Reshaping a nanobody against a LytR/AlgR family response regulator

The surface this nanobody covers runs from one helix, across an exposed strand, to a second helix and the loop beyond it. It offers hydrophobic side chains, accessible backbone groups and scattered charges, and belongs to a LytR/AlgR family response regulator transcription factor from Pedobacter, possibly shown here as a single domain. All structures and binding outcomes below are computed, not measured.

Target sequence: MKQLLDKNSKNKKAYNCVVIDDEPHVLFQISDYVSAVRKLKLVASFLKPVDGINFINSTNTRIDFLFLDISMQVLNGIETASLLRDKVQFLIFITAYEKYAIEAFHADCDAFVLKPISFEKLLNTVNLLLKKHHRLK

Starting nanobody: QVQLQESGGGLVQAGGSLRLSCAVSGITVSTAFMYWYRQAPGKQRELVAIIYGGGRTFYADSAKGRFTISRDNTKNTVYLQMDNLKPEDTAVYYCNALNQYGEYWGQGTQVTVSS

Modelled complex:
Amino acid sequence: MKQLLDKNSKNKKAYNCVVIDDEPHVLFQISDYVSAVRKLKLVASFLKPVDGINFINSTNTRIDFLFLDISMQVLNGIETASLLRDKVQFLIFITAYEKYAIEAFHADCDAFVLKPISFEKLLNTVNLLLKKHHRLK
Amino acid sequence: QVQLQESGGGLVQAGGSLRLSCAVSGITVSTAFMYWYRQAPGKQRELVAIIYGGGRTFYADSAKGRFTISRDNTKNTVYLQMDNLKPEDTAVYYCNALNQYGEYWGQGTQVTVSS
């Protein structure tokens, strides 16, 4: 008798991710972490916020996670978050500076993560957010 | 020093094909994220395609089904095959590389698609 048949019959769709970070080594690192998670799909990575904003505003691809880190120009990062808030399901703000937690809250970020970000921290943050109600339909 | 040199642009009639090449020196294409961007006069630069270090690809909506990004690791070269070209594909096409140390740009190659 089968009791657990087809637990995996629901196709898991990969969650679409965009990474924006103005520091190359961090952008590459976060992009590699995202690529290593089976349920995530790295759609695009951008060193410059303008390219990320243009992409997200023009794409028909649903963006489930935006990882946003503009540590050297935090005001631009907060402004970028505000511009993209309604275009992405989950917005994760990553920074070296704890003092910007209030500004991230005002930009309605879903998570605020201090650098250095580890693979485990990224995965835990993603898993925690996936238990919440989706913002986008 | 890192150098990206695009080639293969030119004038082509609508419906035609072109293959762009980006010859890379100073970094290894298989350990970088390689991008094609394009920019038409008076417009913002837009993403066309990505090939990641593991070989996985992404295409912007304007490129899906018509363009193919690929690479040849032995020649350290990235390609953009562009089929069924349209006048709205007219732009300067830029090769761009990202690794953990920095970002690098080519000089661009002009693609002009006449109707």
């Amino acid at each position: 008798m089968k009791q657990l048949l087809d637990k995996n019959s629901k196709n898991k769709k990969a969650y679409n991710c965009v990474v924006i970070d103005d520091e190359p080594h961090v952008l590459f690192q976060i992009s590699d972490y995202v690529s290593a998670v089976r349920k995530l799909k790295l759609v695009a990575s951008f060193l410059k916020p303008v390219d990320g904003i243009n992409f997200i505003n023009s794409t028909n691809t649903r963006i489930d996670f935006l990882f946003l880190d503009i540590s050297m120009q935090v005001l631009n990062g907060i402004e970028t978050a505000s511009l993209l808030r309604d275009k992405v399901q989950f917005l994760i703000f990553i920074t070296a500076y704890e003092k910007y937690a209030i500004e991230a809250f005002h930009a309605d970020c879903d998570a605020f993560v201090l650098k250095p970000i580890s693979f485990e921290k990224l995965l835990n943050t993603v898993n925690l957010l996936l238990k919440k109600h989706h913002r986008l339909k | 020093q890192v150098q990206l040199q695009e080639s293969g642009g030119g004038l082509v009639q609508a419906g035609g094909s072109l293959r762009l090449s980006c010859a890379v020196s100073g970094i290894t294409v298989s350990t970088a994220f390689m991008y094609w961007y394009r920019q038409a006069p008076g417009k913002q630069r837009e993403l066309v395609a990505i090939i990641y270090g593991g070989g996985r690809t992404f295409y912007a909506d304007s490129a899906k089904g018509r363009f193919t990004i690929s690479r040849d690791n032995t020649k350290n070269t990235v390609y953009l095959q562009m089929d069924n070209l349209k006048p709205e594909d007219t732009a300067v096409y830029y090769c761009n590389a990202l690794n953990q140390y920095g970002e690098y740009w080519g000089q661009g190659t002009q693609v002009t698609v006449s109707s």

Residues are numbered sequentially along each chain, without an antibody numbering scheme. The nanobody's CDR1 and CDR3 reach the helix carrying target F28, CDR2 lies along the strand around target V43, and the framework meets the helix carrying target D51 and F55. Each step alters the reference, meaning the best design so far, and is judged against it. Changes always refer to the nanobody.

The first step is L98F in CDR3, and it ranks far worse. The leucine rests against target P24 and L27, whereas the phenylalanine variant yields no reliable model of the complex. A rigid ring may be too bulky for a spot that suits a branched side chain. L98 stays.

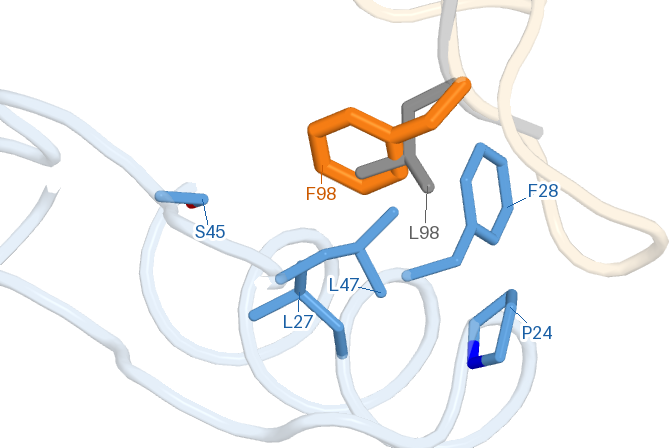
L98F near target P24, L27 and F28, with the old side chain gray, the new one orange and target residues blue. Throughout, dashed lines are the polar contacts of just the one model drawn; the text goes by what most predictions agree on, which may be fewer bonds.

With F33Y in CDR1, predicted affinity rises. The ring keeps its contacts with target F28 and S31, now reaches L42, and hydrogen-bonds to D32 through its new hydroxyl. Nearby, nanobody Y52 gains a bond to the target's L42 backbone, while nanobody L98 loses touch with P24. Tyrosine probably suits this site because it serves both a hydrophobic patch and the acid beside it. This design becomes the reference.

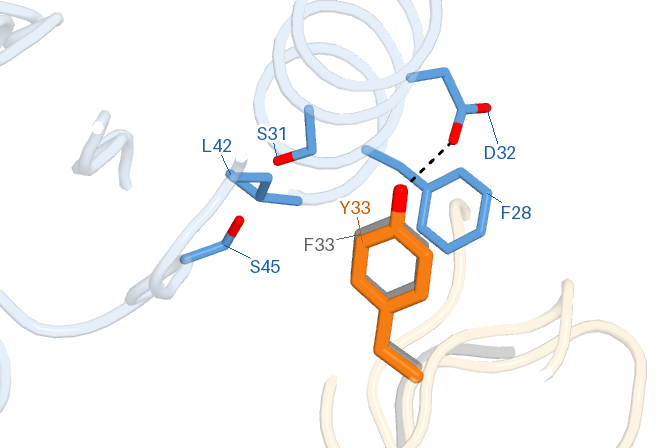
F33Y with target F28, S31, D32 and L42.

Next, Y52R and R56Y swap two CDR2 side chains, and the pair comes out ahead in the prediction. R52 preserves the tyrosine's contact with target L42 and its backbone bond there, but drops the bond to V43. Y56 lies against target K41 and V43 and bonds to the backbone of L42 and V43, where the old arginine bonded only to L42. Nanobody L98 also picks up target S45. Fuller coverage of the strand may explain the gain, though neither change can be credited alone. Both enter the reference.

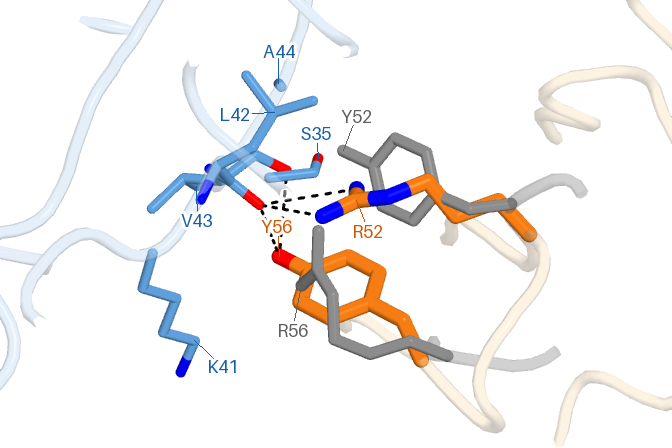
Y52R and R56Y with target K41, L42 and V43.

Combining Y56I in CDR2 with N99L in CDR3 is predicted to diminish binding sharply. No convincing complex emerges. Isoleucine lacks the broad ring that covers target K41 and V43, while leucine replaces a polar residue that only grazes target P24 and F28. Either could be responsible, and neither is kept.

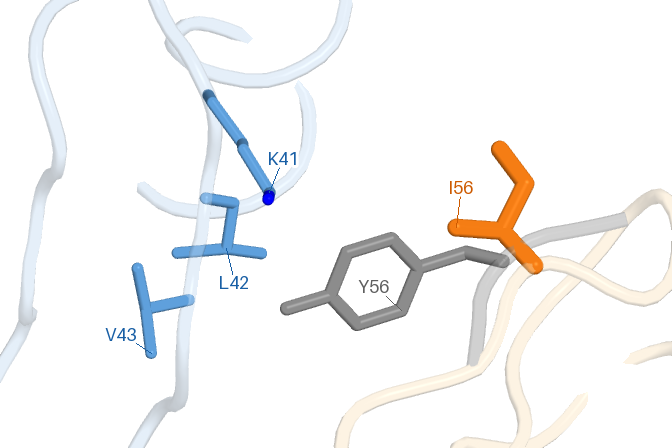
Y56I laid onto the earlier design's pose, beside target K41, L42 and V43.

F58Y in CDR2 together with Q100R in CDR3 leaves predicted affinity about level. Y58 retains the contacts with target V43 and F55 and adds a hydrogen bond to T59. R100 keeps the backbone-to-backbone bond with target H25 and the contact with F28, and engages H25 further. These additions bring no clear advantage, so the reference stands.

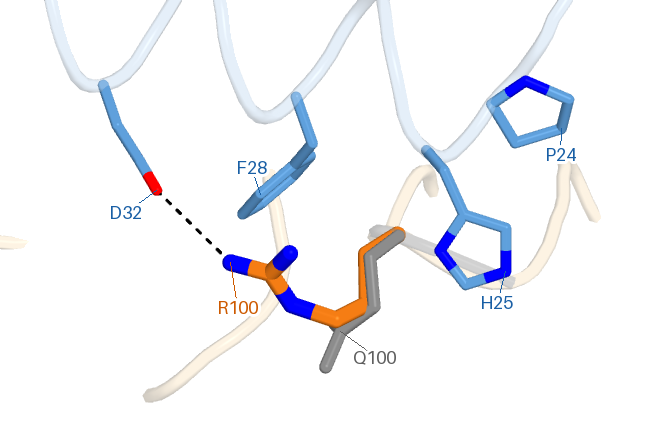
Q100R with target P24, H25, F28 and D32.

Predicted affinity falls steeply with E103F in CDR3. The glutamate touches target L47 and forms a salt bridge with K48, although it also sits near the like charge of D51. Phenylalanine cannot make that bridge, and the variant has no dependable binding pose. The pairing with lysine plausibly matters more than the nearby repulsion, and E103 remains.

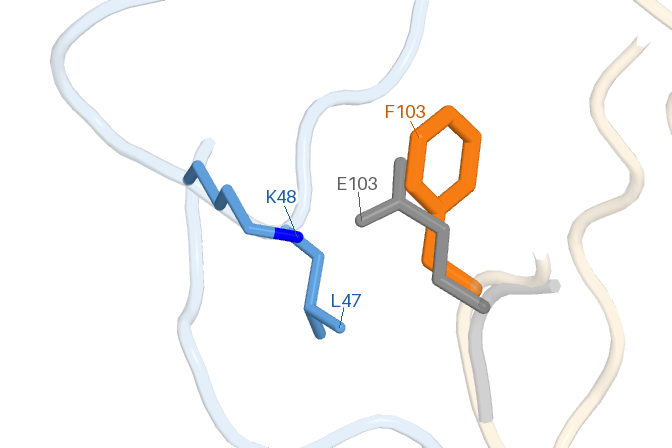
E103F laid onto the earlier design's pose, beside target L47 and K48.

Y56F in CDR2 is predicted to be harmless, with no real gain either. The ring still lies against target K41 and V43 but loses its backbone hydrogen bonds, while nanobody R52 picks up one to V43. This suggests that the hydroxyl is dispensable, perhaps because its neighbor compensates. The reference keeps tyrosine.

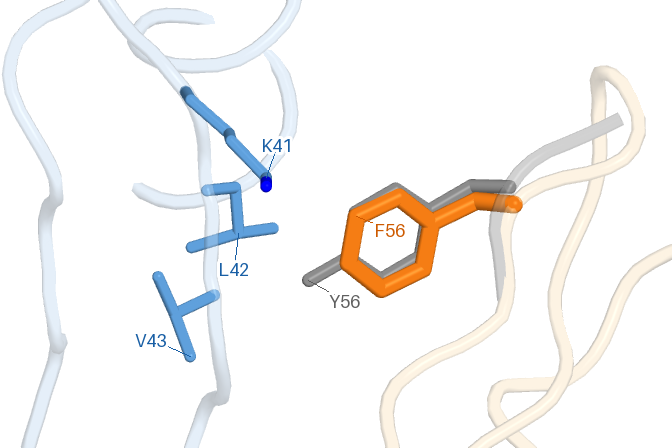
Y56F with target K41, L42 and V43.

Taken alone, F58Y ranks about the same as the reference. Again this CDR2 ring contacts target V43 and F55, and its hydroxyl bonds to T59. A new hydrogen bond can be worth little when its partners must give up water to form it, which may be the case here. F58 is retained.

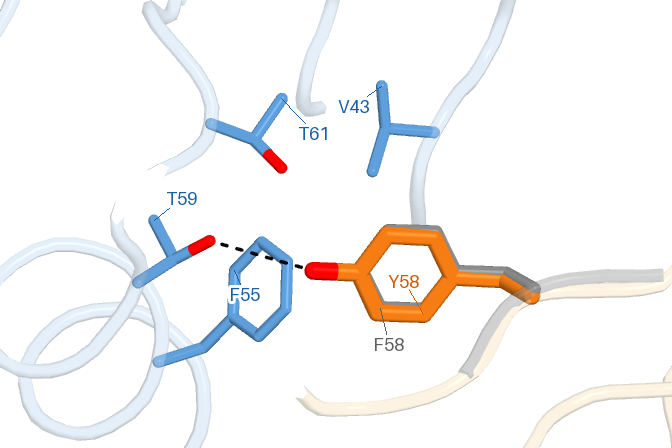
F58Y with target V43, F55, T59 and T61.

The CDR1 change Y35W comes out far behind in the prediction. Tyrosine bonds to the backbone of target S45, and with tryptophan the complex cannot be modelled with confidence. The larger ring lacks the hydroxyl and may crowd the strand, so the change is discarded.

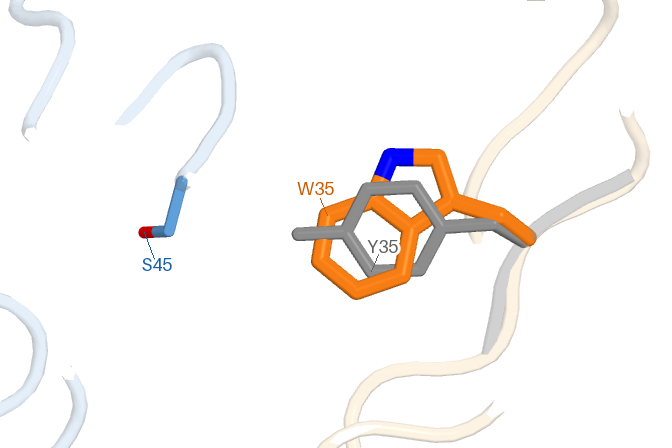
Y35W laid onto the earlier design's pose, beside target S45.

Y101G, in CDR3, is predicted to be very harmful. The tyrosine only brushes target P24, so its contacts do not explain why the variant lacks a credible pose. Glycine might make the loop too flexible. Y101 stays in place.

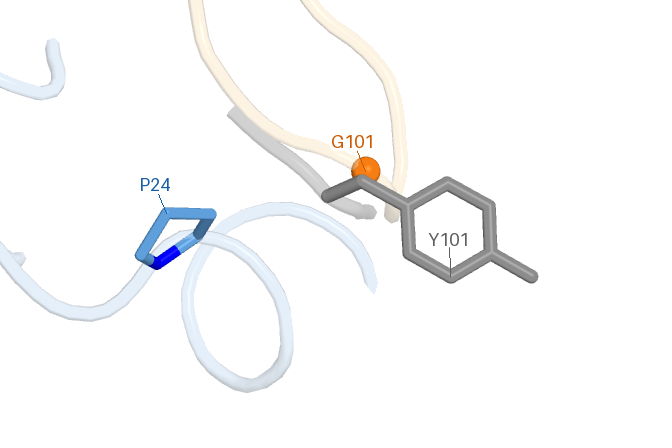
Y101G laid onto the earlier design's pose, beside target P24.

Pairing Y56R in CDR2 with Q100E in CDR3 ranks much worse. The variant finds no trustworthy pose. Arginine removes the ring from target K41 and V43 and, unlike in the starting design, now shares its loop with R52. Glutamate brings negative charge to a position that meets target H25 and F28, on a helix also carrying D32. Their effects cannot be separated, and both are dropped.

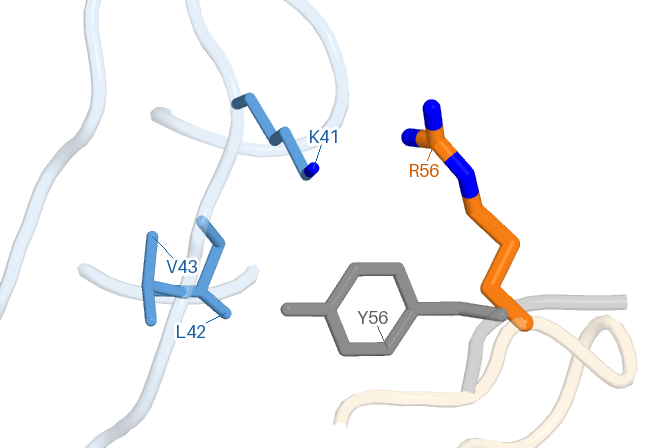
Y56R laid onto the earlier design's pose, beside target K41, L42 and V43.

When Y33W in CDR1 accompanies I50F in CDR2, predicted affinity falls a long way. W33 keeps target F28 and S31 and reaches L27 and S45, but gives up L42 and the bond to D32. F50 adds target V43 to the isoleucine's contact with A44. Meanwhile, nanobody R52 trades its bond to the L42 backbone for one to target S35, and Y56 loses its hold on V43. The extra bulk seems to displace CDR2 from the strand, and neither change is adopted.

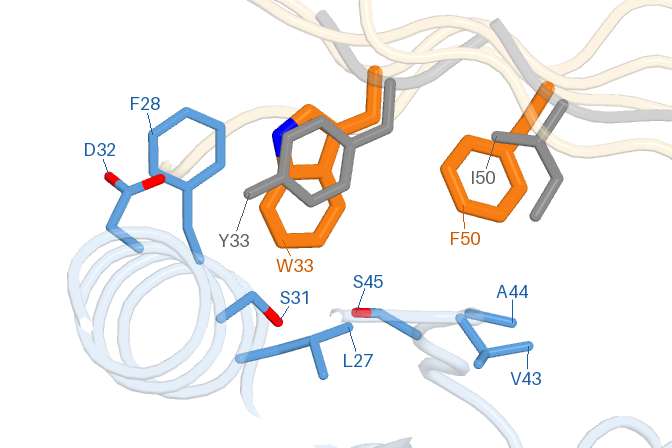
Y33W and I50F with target F28, S31, D32, V43 and A44.

G102S in CDR3 makes little difference to predicted binding. Serine, like glycine, scarcely meets target P24, and a framework hydrogen bond from Q44 to target N54 disappears without evident cost. The reference is unchanged.

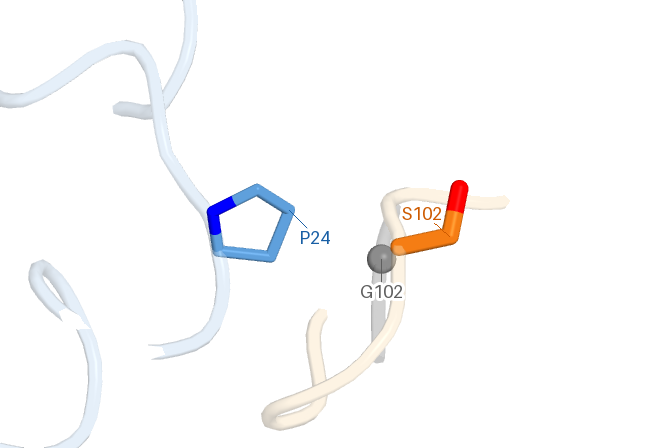
G102S with target P24.

I50F in CDR2 with E103D in CDR3 is predicted to diminish binding greatly. No well-defined complex results. Phenylalanine may overfill the space at target A44, and the shorter aspartate may struggle to reach K48. Both designs containing F50 fare badly, but each has another change, so its role is unproven. The pair is set aside.

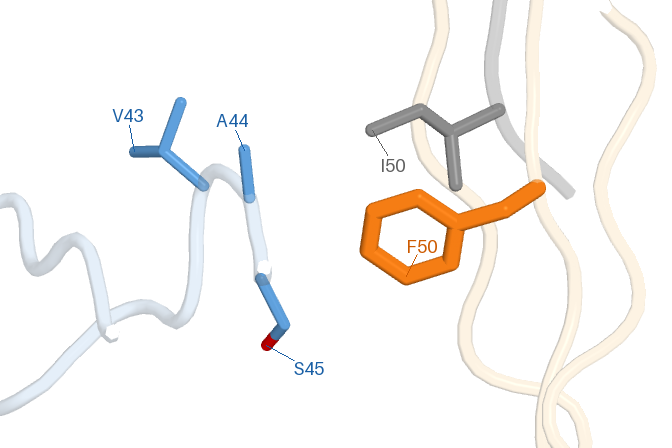
I50F with target V43, A44 and S45.

N99R in CDR3 lands far behind in the prediction. Asparagine makes only glancing contact with target P24 and F28, which does not explain why the arginine variant cannot be placed reliably. As the design with leucine here also ranks poorly, the small polar residue may help shape the loop. N99 is kept.

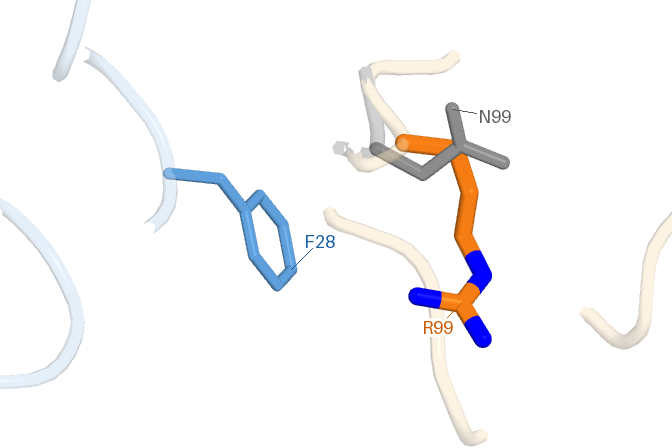
N99R laid onto the earlier design's pose, beside target F28.

The best design overall carries F33Y, Y52R and R56Y. It ranks far better than the start in predicted binding, and its interface is modelled with confidence.

Final nanobody: QVQLQESGGGLVQAGGSLRLSCAVSGITVSTAYMYWYRQAPGKQRELVAIIRGGGYTFYADSAKGRFTISRDNTKNTVYLQMDNLKPEDTAVYYCNALNQYGEYWGQGTQVTVSS

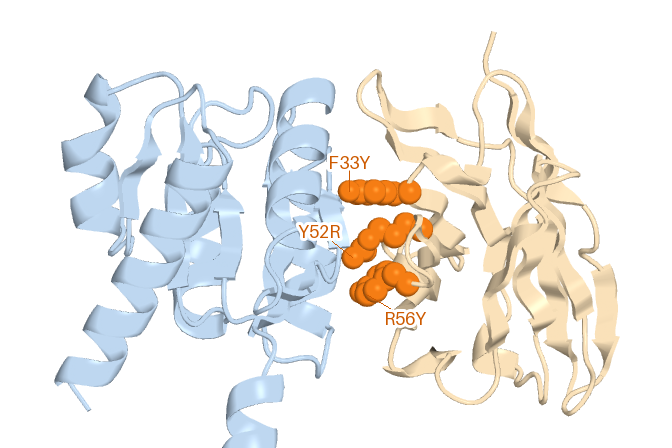
The final complex, with the target pale blue, the nanobody pale orange and side chains that differ from the start as orange spheres.

Against this target, the predictions favor tyrosine at nanobody position 33, bridging target F28 and D32, and arginine at 52 paired with an aromatic ring at 56 along the target's K41 to V43 strand. Phenylalanine and tyrosine serve about equally at 56 and 58. They favor keeping Y35 for the target backbone at S45, compact hydrophobic residues at 98 and probably 50, and glutamate at 103 for target K48. The framework contacts with target D51, F55 and N60 persist in the final model but go untested. The predictions argue against bulkier rings at 35 and 98, and against assuming that CDR3 residues with little target contact, such as N99 and Y101, are free to change.